# Fitting a minibinder to a thioesterase-like protein

This site poses a mixed chemical problem: a binder must cover a hydrophobic patch between helix and sheet, satisfy the backbone of an exposed strand, and accommodate a charged rim. The target is the fluoroacetyl-CoA-specific thioesterase-like domain-containing protein of Copranaerobaculum intestinale.

Target sequence: MEFTVADFMSAKQVGSGDADVLATPIMIAWMENAAKHALQPFLEAGETTVGIHVDCSHDAASPIGINVKVTAVVKEVHRRIITFDVYAEDAKGPIGRGTHERAVVLSDRFMRKAAERSL

Starting minibinder, 82 residues: NLLEIALKLIRLMMKEEDNPFSEEEIAKKLKEIKELAKKNGVTVEFEGDNIFKFTDKDGETYIFRIPDDFSKFWKAFKKIFQ

The predicted pose of the binder on its target:
């Protein structure tokens, strides 16, 4: 998937740092989005996936206005968990990489479980 | 596609956890998944230790790890995919 660094995505604007460069949590959100999108065409009604783990490095700073390509590649399946290798790169090369795990869940069951935390 | 097959396997395991199938029912469903894999040019290799490797026609690969407490599923999976 491809993304362009917008002003509101900077570390300065999201509050994760002082610099006008792509915030690490936004790059992570893009990695999750790529993995979620890869799975979406193959989900059935009532199914969704939820992110449960991210372990990545943010290895280069990306100024506002550049294009970033994010790739998620399936590497392991265990029970209802899918593990991806995730990569982010720009025109100059890699900017981040790591692993991301998503769990396949039933949306209604998951939301009922989550609501129990409000009791 | 590798993810389509992965999701069908996960879905079968989720249903098995909720309402256990007979070994024959598991085998029937796994035969259907094997045919889908064959149709999509996906090969399956036994790697030992409850691990199978799925490889698509482009050489992309993932491992499928079957939990130890899923003995009926493991037994049926070996029978169908070996």
């Amino acid at each position: 998937m491809e993304f362009t660094v917008a002003d509101f995505m900077s570390a300065k604007q999201v509050g994760s740092g002082d610099a006008d460069v792509l915030a690490t949590p936004i790059m992570i959100a893009w990695m999750e989005n790529a993995a979620k999108h890869a799975l979406q065409p193959f989900l059935e009604a009532g199914e969704t996936t939820v992110g449960i783990h991210v372990d990545c490095s943010h290895d280069a700073a990306s100024p506002i206005g550049i294009n970033v390509k994010v790739t998620a590649v399936v590497k392991e399946v265990h029970r209802r968990i899918i593990t991806f290798d995730v990569y982010a790169e720009d025109a100059k090369g890699p900017i981040g990489r790591g692993t991301h795990e998503r769990a396949v869940v039933l949306s209604d069951r998951f939301m009922r479980k989550a609501a129990e935390r409000s009791l | 596609n590798l993810l389509e097959i992965a999701l069908k396997l996960i879905r079968l395991m989720m249903k098995e956890e909720d309402n256990p199938f007979s070994e024959e029912e598991i085998a029937k469903k796994l035969k259907e998944i094997k045919e889908l894999a064959k149709k999509n040019g996906v090969t399956v290799e036994f790697e030992g230790d409850n691990i199978f490797k799925f490889t698509d026609k482009d050489g992309e690969t993932y491992i499928f790890r079957i939990p130890d407490d899923f003995s009926k599923f493991w037994k049926a999976f070996k029978k169908i995919f070996q």

The binder lays its first helix over the patch and pairs its third strand with the target's strand at Lys75 to Val77. Every structure and outcome here is computed from models of the complex, not measured. Each mutant is compared with the parent, the best design so far, and all swaps are in the binder.

## 1. I63Y

Does I63Y undermine what the parent does well?

Prediction: No, it keeps pace. Tyr63, on the third strand, loses isoleucine's packing against target Glu76 but keeps the backbone hydrogen bonds to Lys75 and Val77. Such bonds need no particular side chain, which may explain the tolerance. The parent stays.

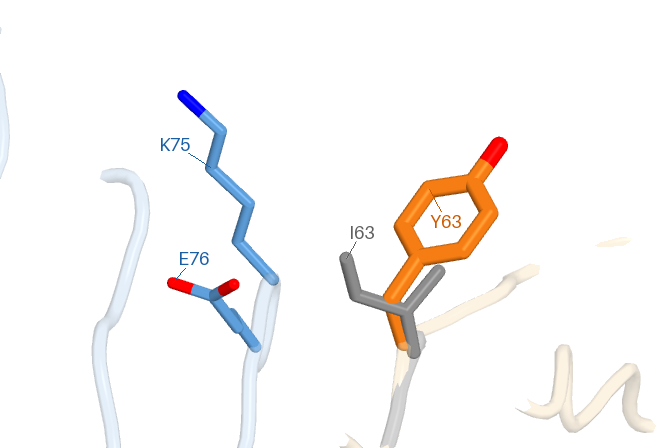
I63Y beside target Lys75 and Glu76, with the old side chain gray, the new one orange and target residues blue. Throughout, dashed lines are the polar contacts of just the one model drawn; the text follows the consensus of the predictions, so the two can differ.

## 2. M13R, I63Y and R65Y

What would you expect from M13R, I63Y and R65Y together?

Prediction: Expect much stronger binding. On the strand, Tyr65 trades arginine's salt bridge with target Glu76 and a backbone hydrogen bond to His78 for packing on both, while staying paired with Val77. Tyr63 keeps its backbone bonds. On the helix, Met13 only grazed target Arg79, and Arg13 finds no lasting partner. Binder Leu3 and Leu7 newly reach target Phe84 and Val104, respectively.

A ring lying across the strand may help, but the swaps cannot be credited separately. All three carry forward in the new parent.

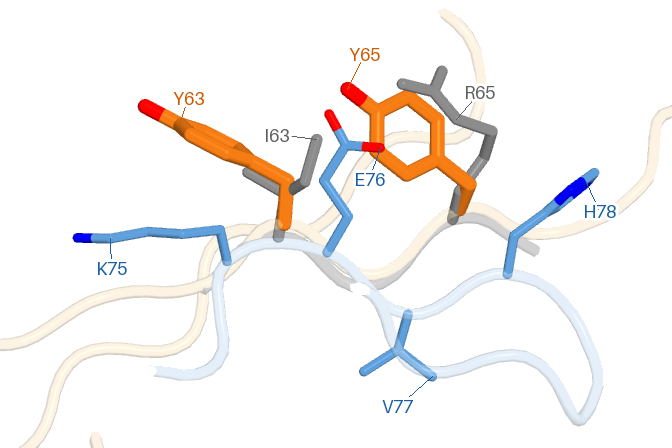
R65Y and I63Y with target Lys75, Glu76, Val77 and His78.

## 3. E4D

Does E4D compromise recognition of the target?

Prediction: No, recognition is about the same. Near the start of the helix, Asp4 rests against target Phe42 as Glu4 did, so the shorter acid seems sufficient. The parent stays.

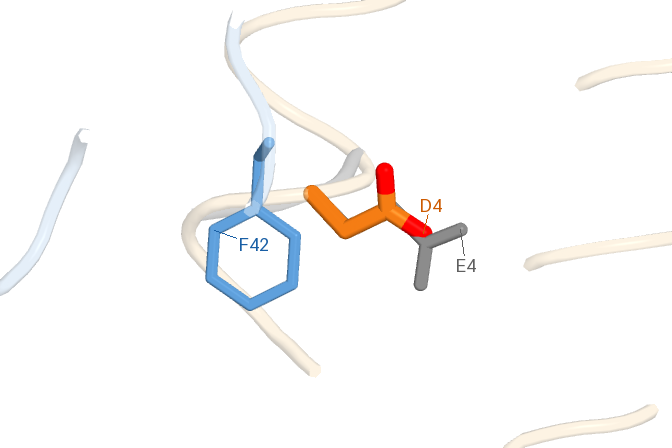
E4D beside target Phe42.

## 4. L3M, A6L and F64Y

Do L3M, A6L and F64Y undermine the parent's fit?

Prediction: Yes, severely. On the helix, Met3 keeps target Leu39, Phe42 and Val74 but loses Ala38 and Phe84. Leu6 presses on Val77 and Ile82, where alanine only brushed Val77. On the strand, Tyr64 keeps phenylalanine's contact with Val77. Binder Leu7 also loses target Leu39 and Val104, so added bulk may displace the helix, though no swap is isolated. None is kept.

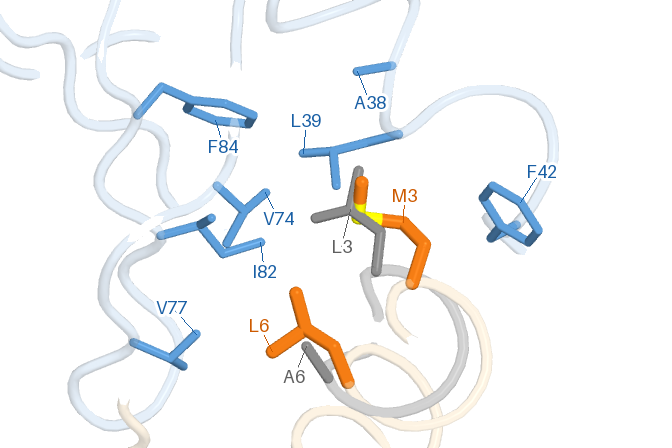
L3M and A6L among target Ala38, Leu39, Phe42, Val74, Val77, Ile82 and Phe84.

## 5. R11I, Y62D and F64L

What should happen with R11I, Y62D and F64L?

Prediction: Expect much weaker binding, with no reliable placement of the binder. In the parent, Arg11 on the helix forms salt bridges with target Glu44 and Glu47 and a hydrogen bond to the Phe42 backbone, which isoleucine cannot do. On the strand, Tyr62 covers target Val74, Lys75 and Val77, and Phe64 touches Val77. Any of the three swaps could be responsible, and all are dropped.

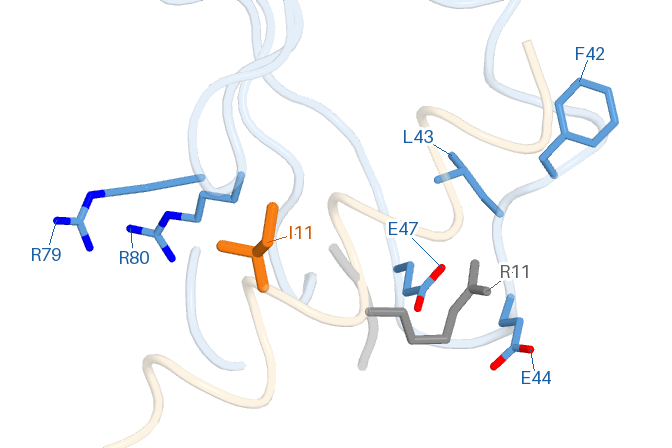
R11I laid onto the parent's pose, near target Phe42, Leu43, Glu44, Glu47, Arg79 and Arg80.

## 6. L7V

Does L7V impair recognition?

Prediction: No, it is essentially unaffected. Leu7 reaches from the helix to target Leu39, Phe42, Leu43 and Val104, whereas Val7 touches only Phe42. Binder Met14 picks up target Arg80. A smaller hydrophobic residue apparently suffices, but the parent stays.

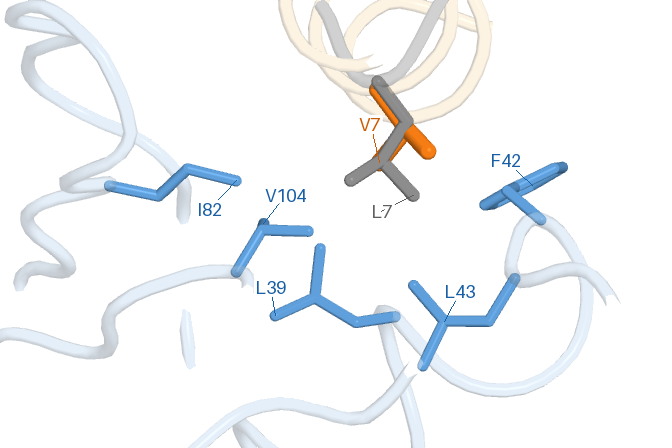
L7V with target Leu39, Phe42, Leu43, Ile82 and Val104.

## 7. M14D

Does M14D undermine the parent's hold?

Prediction: Yes, greatly, and no dependable complex emerges. Met14, further along the helix, lies on target Val104, Val105 and Leu106. Aspartate probably lacks its reach and brings a charge to a nonpolar surface. The swap is dropped.

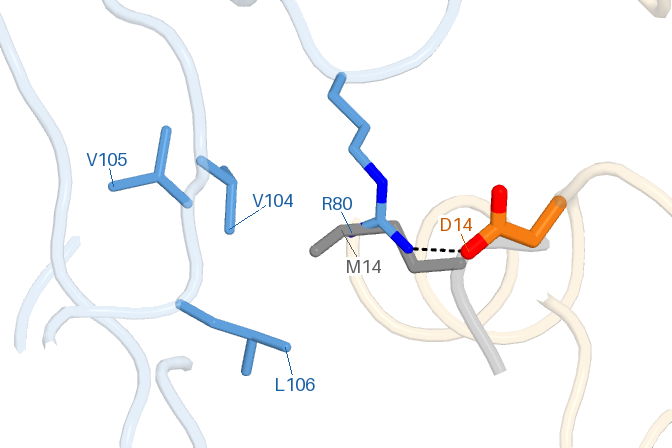
M14D near target Arg80, Val104, Val105 and Leu106.

## 8. T61E

What would you expect from T61E?

Prediction: Expect roughly unchanged binding. Like threonine, Glu61 on the strand only skims target Val74 and Lys75, and its charge finds no salt bridge. The parent stays.

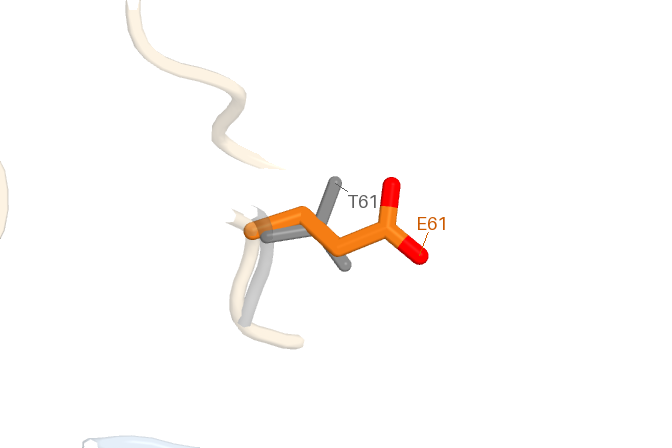
T61E, with no target residue close enough to draw.

## 9. I10N

Does I10N compromise recognition?

Prediction: Yes, heavily, leaving the binder's position uncertain. Ile10 sits mid-helix against target Val77, Arg80, Ile82 and Val104. Asparagine is similar in size, but its amide would probably shed water in this largely nonpolar pocket without finding replacement partners. The swap is dropped.

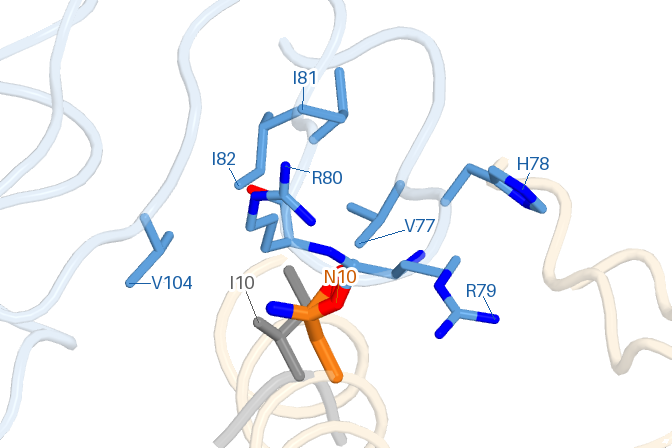
I10N with target Val77 through Ile82 and Val104.

## 10. M14L

Does M14L undermine what the parent achieves?

Prediction: Yes, by a wide margin, with no trustworthy pose. Leucine is hydrophobic like methionine, so that property alone seems insufficient over target Val104, Val105 and Leu106. Both leucine and aspartate are shorter and branched, suggesting that this spot needs a long, flexible chain. Met14 stays.

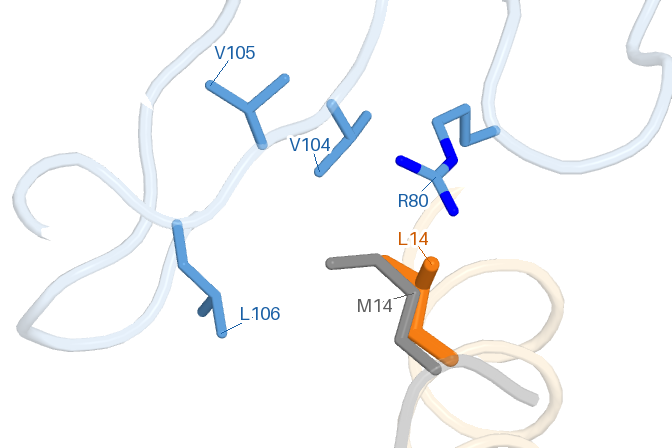
M14L near target Arg80, Val104, Val105 and Leu106.

## 11. Y63F

What should Y63F do to binding?

Prediction: Expect little change. Phe63 retains the backbone bonds to target Lys75 and Val77, and binder Met14 gains target Arg80. Isoleucine, tyrosine and phenylalanine all serve, suggesting that the backbone does the work here. Tyr63 stays.

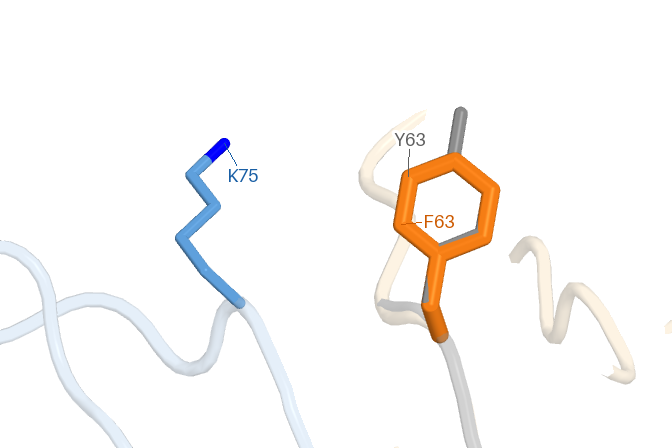
Y63F beside target Lys75.

## 12. I10Y, D18F and Y65R

Do I10Y, D18F and Y65R compromise recognition?

Prediction: Yes, drastically, and the binder cannot be placed with confidence. Tyrosine may be too large for Ile10's pocket among target Val77, Ile82 and Val104. Phenylalanine cannot replace the salt bridge from Asp18, late in the helix, to target Arg109. Arg65 removes the ring that lay on target Glu76 and His78. These possible costs cannot be separated, and no swap is kept.

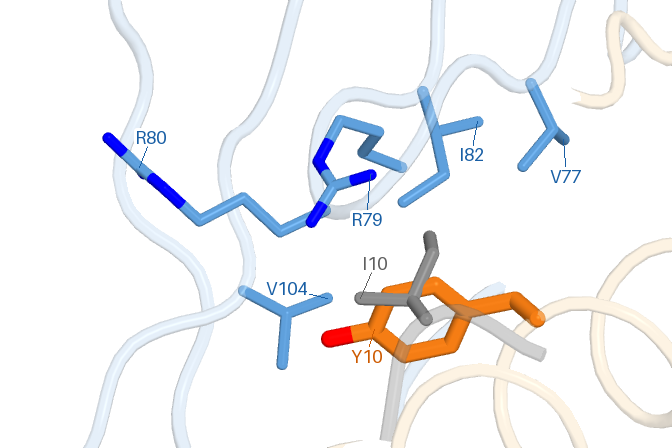
I10Y with target Val77, Arg79, Arg80, Ile82 and Val104.

## 13. L7Q, Y62K and Y65H

Do L7Q, Y62K and Y65H undermine the interface?

Prediction: Yes, badly, with no convincing pose. Gln7 brings an amide to the nonpolar patch around target Leu39 and Phe42. Lys62 puts a positive charge where tyrosine met target Val74, Lys75 and Val77. His65 offers Glu76 and His78 a smaller ring. Each could contribute, and all are dropped.

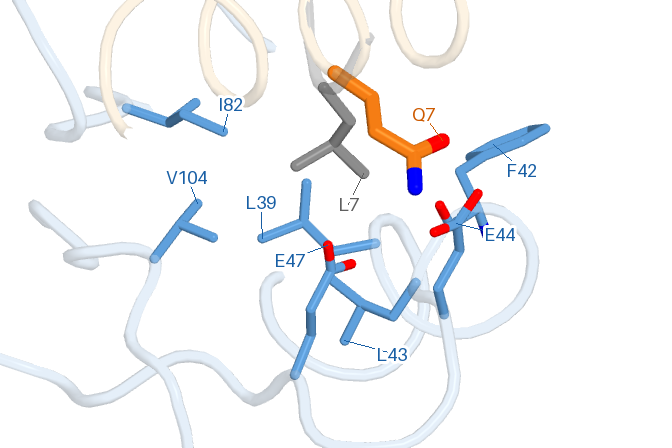
L7Q laid onto the parent's pose, near target Leu39, Phe42, Leu43, Glu44, Glu47, Ile82 and Val104.

## 14. T61V, Y62F and P67A

What would you expect from T61V, Y62F and P67A?

Prediction: Expect much weaker binding. Val61 stays as marginal as threonine. Phe62 keeps target Val74 and Val77 but loses Lys75. In the following loop, Ala67 gives up proline's contact with target Arg79 and only brushes His78. Losing proline might loosen the loop, but these modest contact changes do not explain so large a fall. The parent stays.

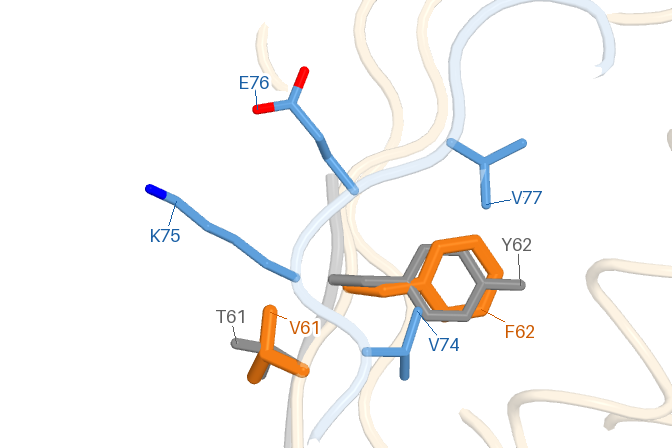
Y62F and T61V along target Val74, Lys75, Glu76 and Val77.

## 15. Y62A

Does Y62A compromise recognition?

Prediction: No, recognition improves. Ala62 keeps target Val74 while giving up tyrosine's contacts with Lys75 and Val77. Binder Leu2 now reaches target Val74, and Met14 reaches Arg80. Removing the ring may let the helix settle better. The earlier aspartate, lysine and phenylalanine here all came with other swaps, so they neither confirm nor refute this. Ala62 carries forward in the new parent.

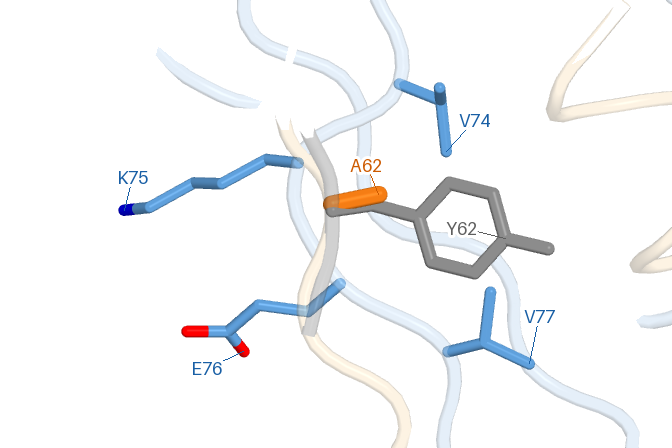
Y62A along target Val74, Lys75, Glu76 and Val77.

## 16. L3A

Does L3A undermine the parent's packing?

Prediction: No, the mutant holds level overall. Leu3 touches target Ala38, Leu39, Phe42, Val74 and Phe84, while Ala3 keeps only Phe42, and binder Leu2 loses Val74. New contacts may compensate: binder Glu60 forms a salt bridge with target Lys75, Ala62 packs against that lysine, and Met14 meets Val104. Leu3 stays.

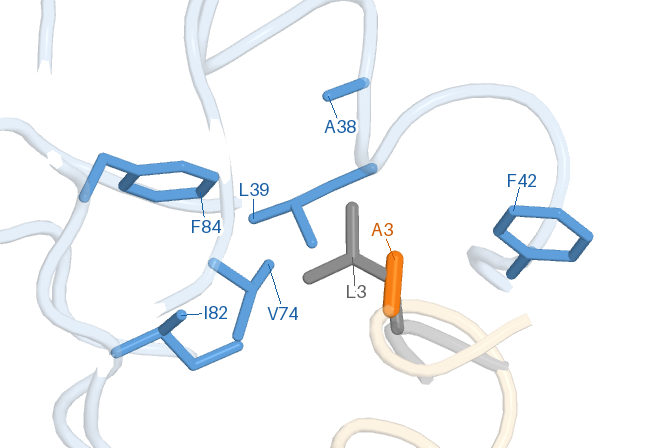
L3A among target Ala38, Leu39, Phe42, Val74, Ile82 and Phe84.

## 17. P20G

What should follow from P20G?

Prediction: Expect weaker binding. Neither residue has a lasting target contact from this loop after the helix, so contacts offer no explanation. Flexible glycine may brace the helix end less well than proline. Pro20 stays.

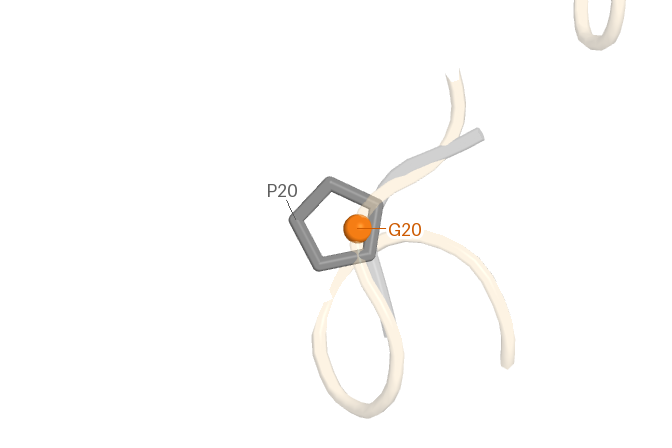
P20G, with no target residue near enough to show.

## 18. L7V

Does L7V impair recognition now that the parent has Ala62?

Prediction: No, it is again about the same. Val7 keeps target Phe42 but loses Leu39, Leu43 and Val104. Binder Ala6 gains target Val77 as Ile10 loses it, hinting at a small readjustment of the helix. Leu7 stays.

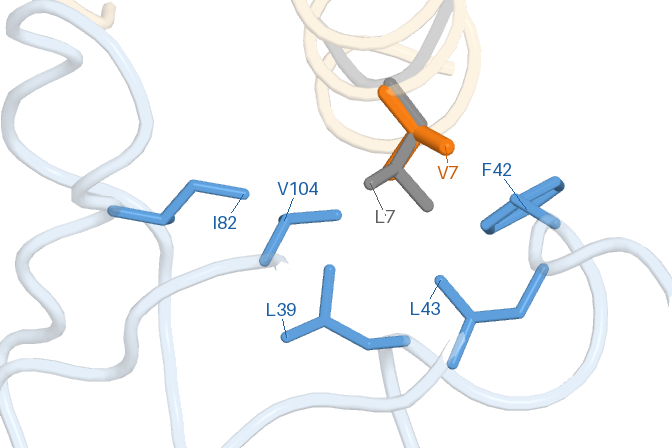
L7V with target Leu39, Phe42, Leu43, Ile82 and Val104.

## What this target wants

The best design is mutant 15, carrying M13R, Y62A, I63Y and R65Y. Its modelled interface is confident, and it is predicted to bind far better than the start.

Final sequence: NLLEIALKLIRLRMKEEDNPFSEEEIAKKLKEIKELAKKNGVTVEFEGDNIFKFTDKDGETAYFYIPDDFSKFWKAFKKIFQ

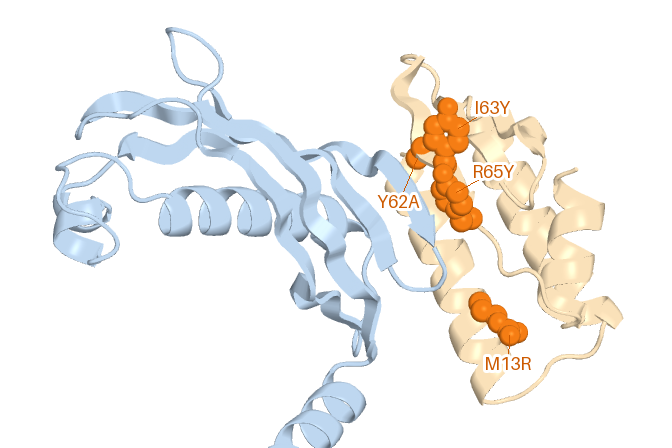
The final complex, with the target pale blue, the binder pale orange and side chains that differ from the start as orange spheres.

On the binder's helix, the predictions favor hydrophobic Ile10 in the pocket by target Ile82 and Val104, and long, unbranched Met14 near target Leu106. Binder positions 3 and 7 cover the patch around target Phe42, and each tolerates a smaller nonpolar residue. At the rim, the best model pairs binder Arg11 with target Glu44 and Glu47, Glu17 with Arg80, and Asp18 with Arg109, though none of these bridges is tested alone.

On the strand, the predictions favor backbone pairing through binder positions 63 and 65, a small alanine at 62, and Phe64 against target Val77. Tyr65 over target Glu76 and His78 is supported only as part of a combination.

They argue against polar residues at binder positions 10 and 14, even a conservative leucine at 14, and glycine in place of Pro20. Less certainly, they disfavor extra bulk beneath the helix.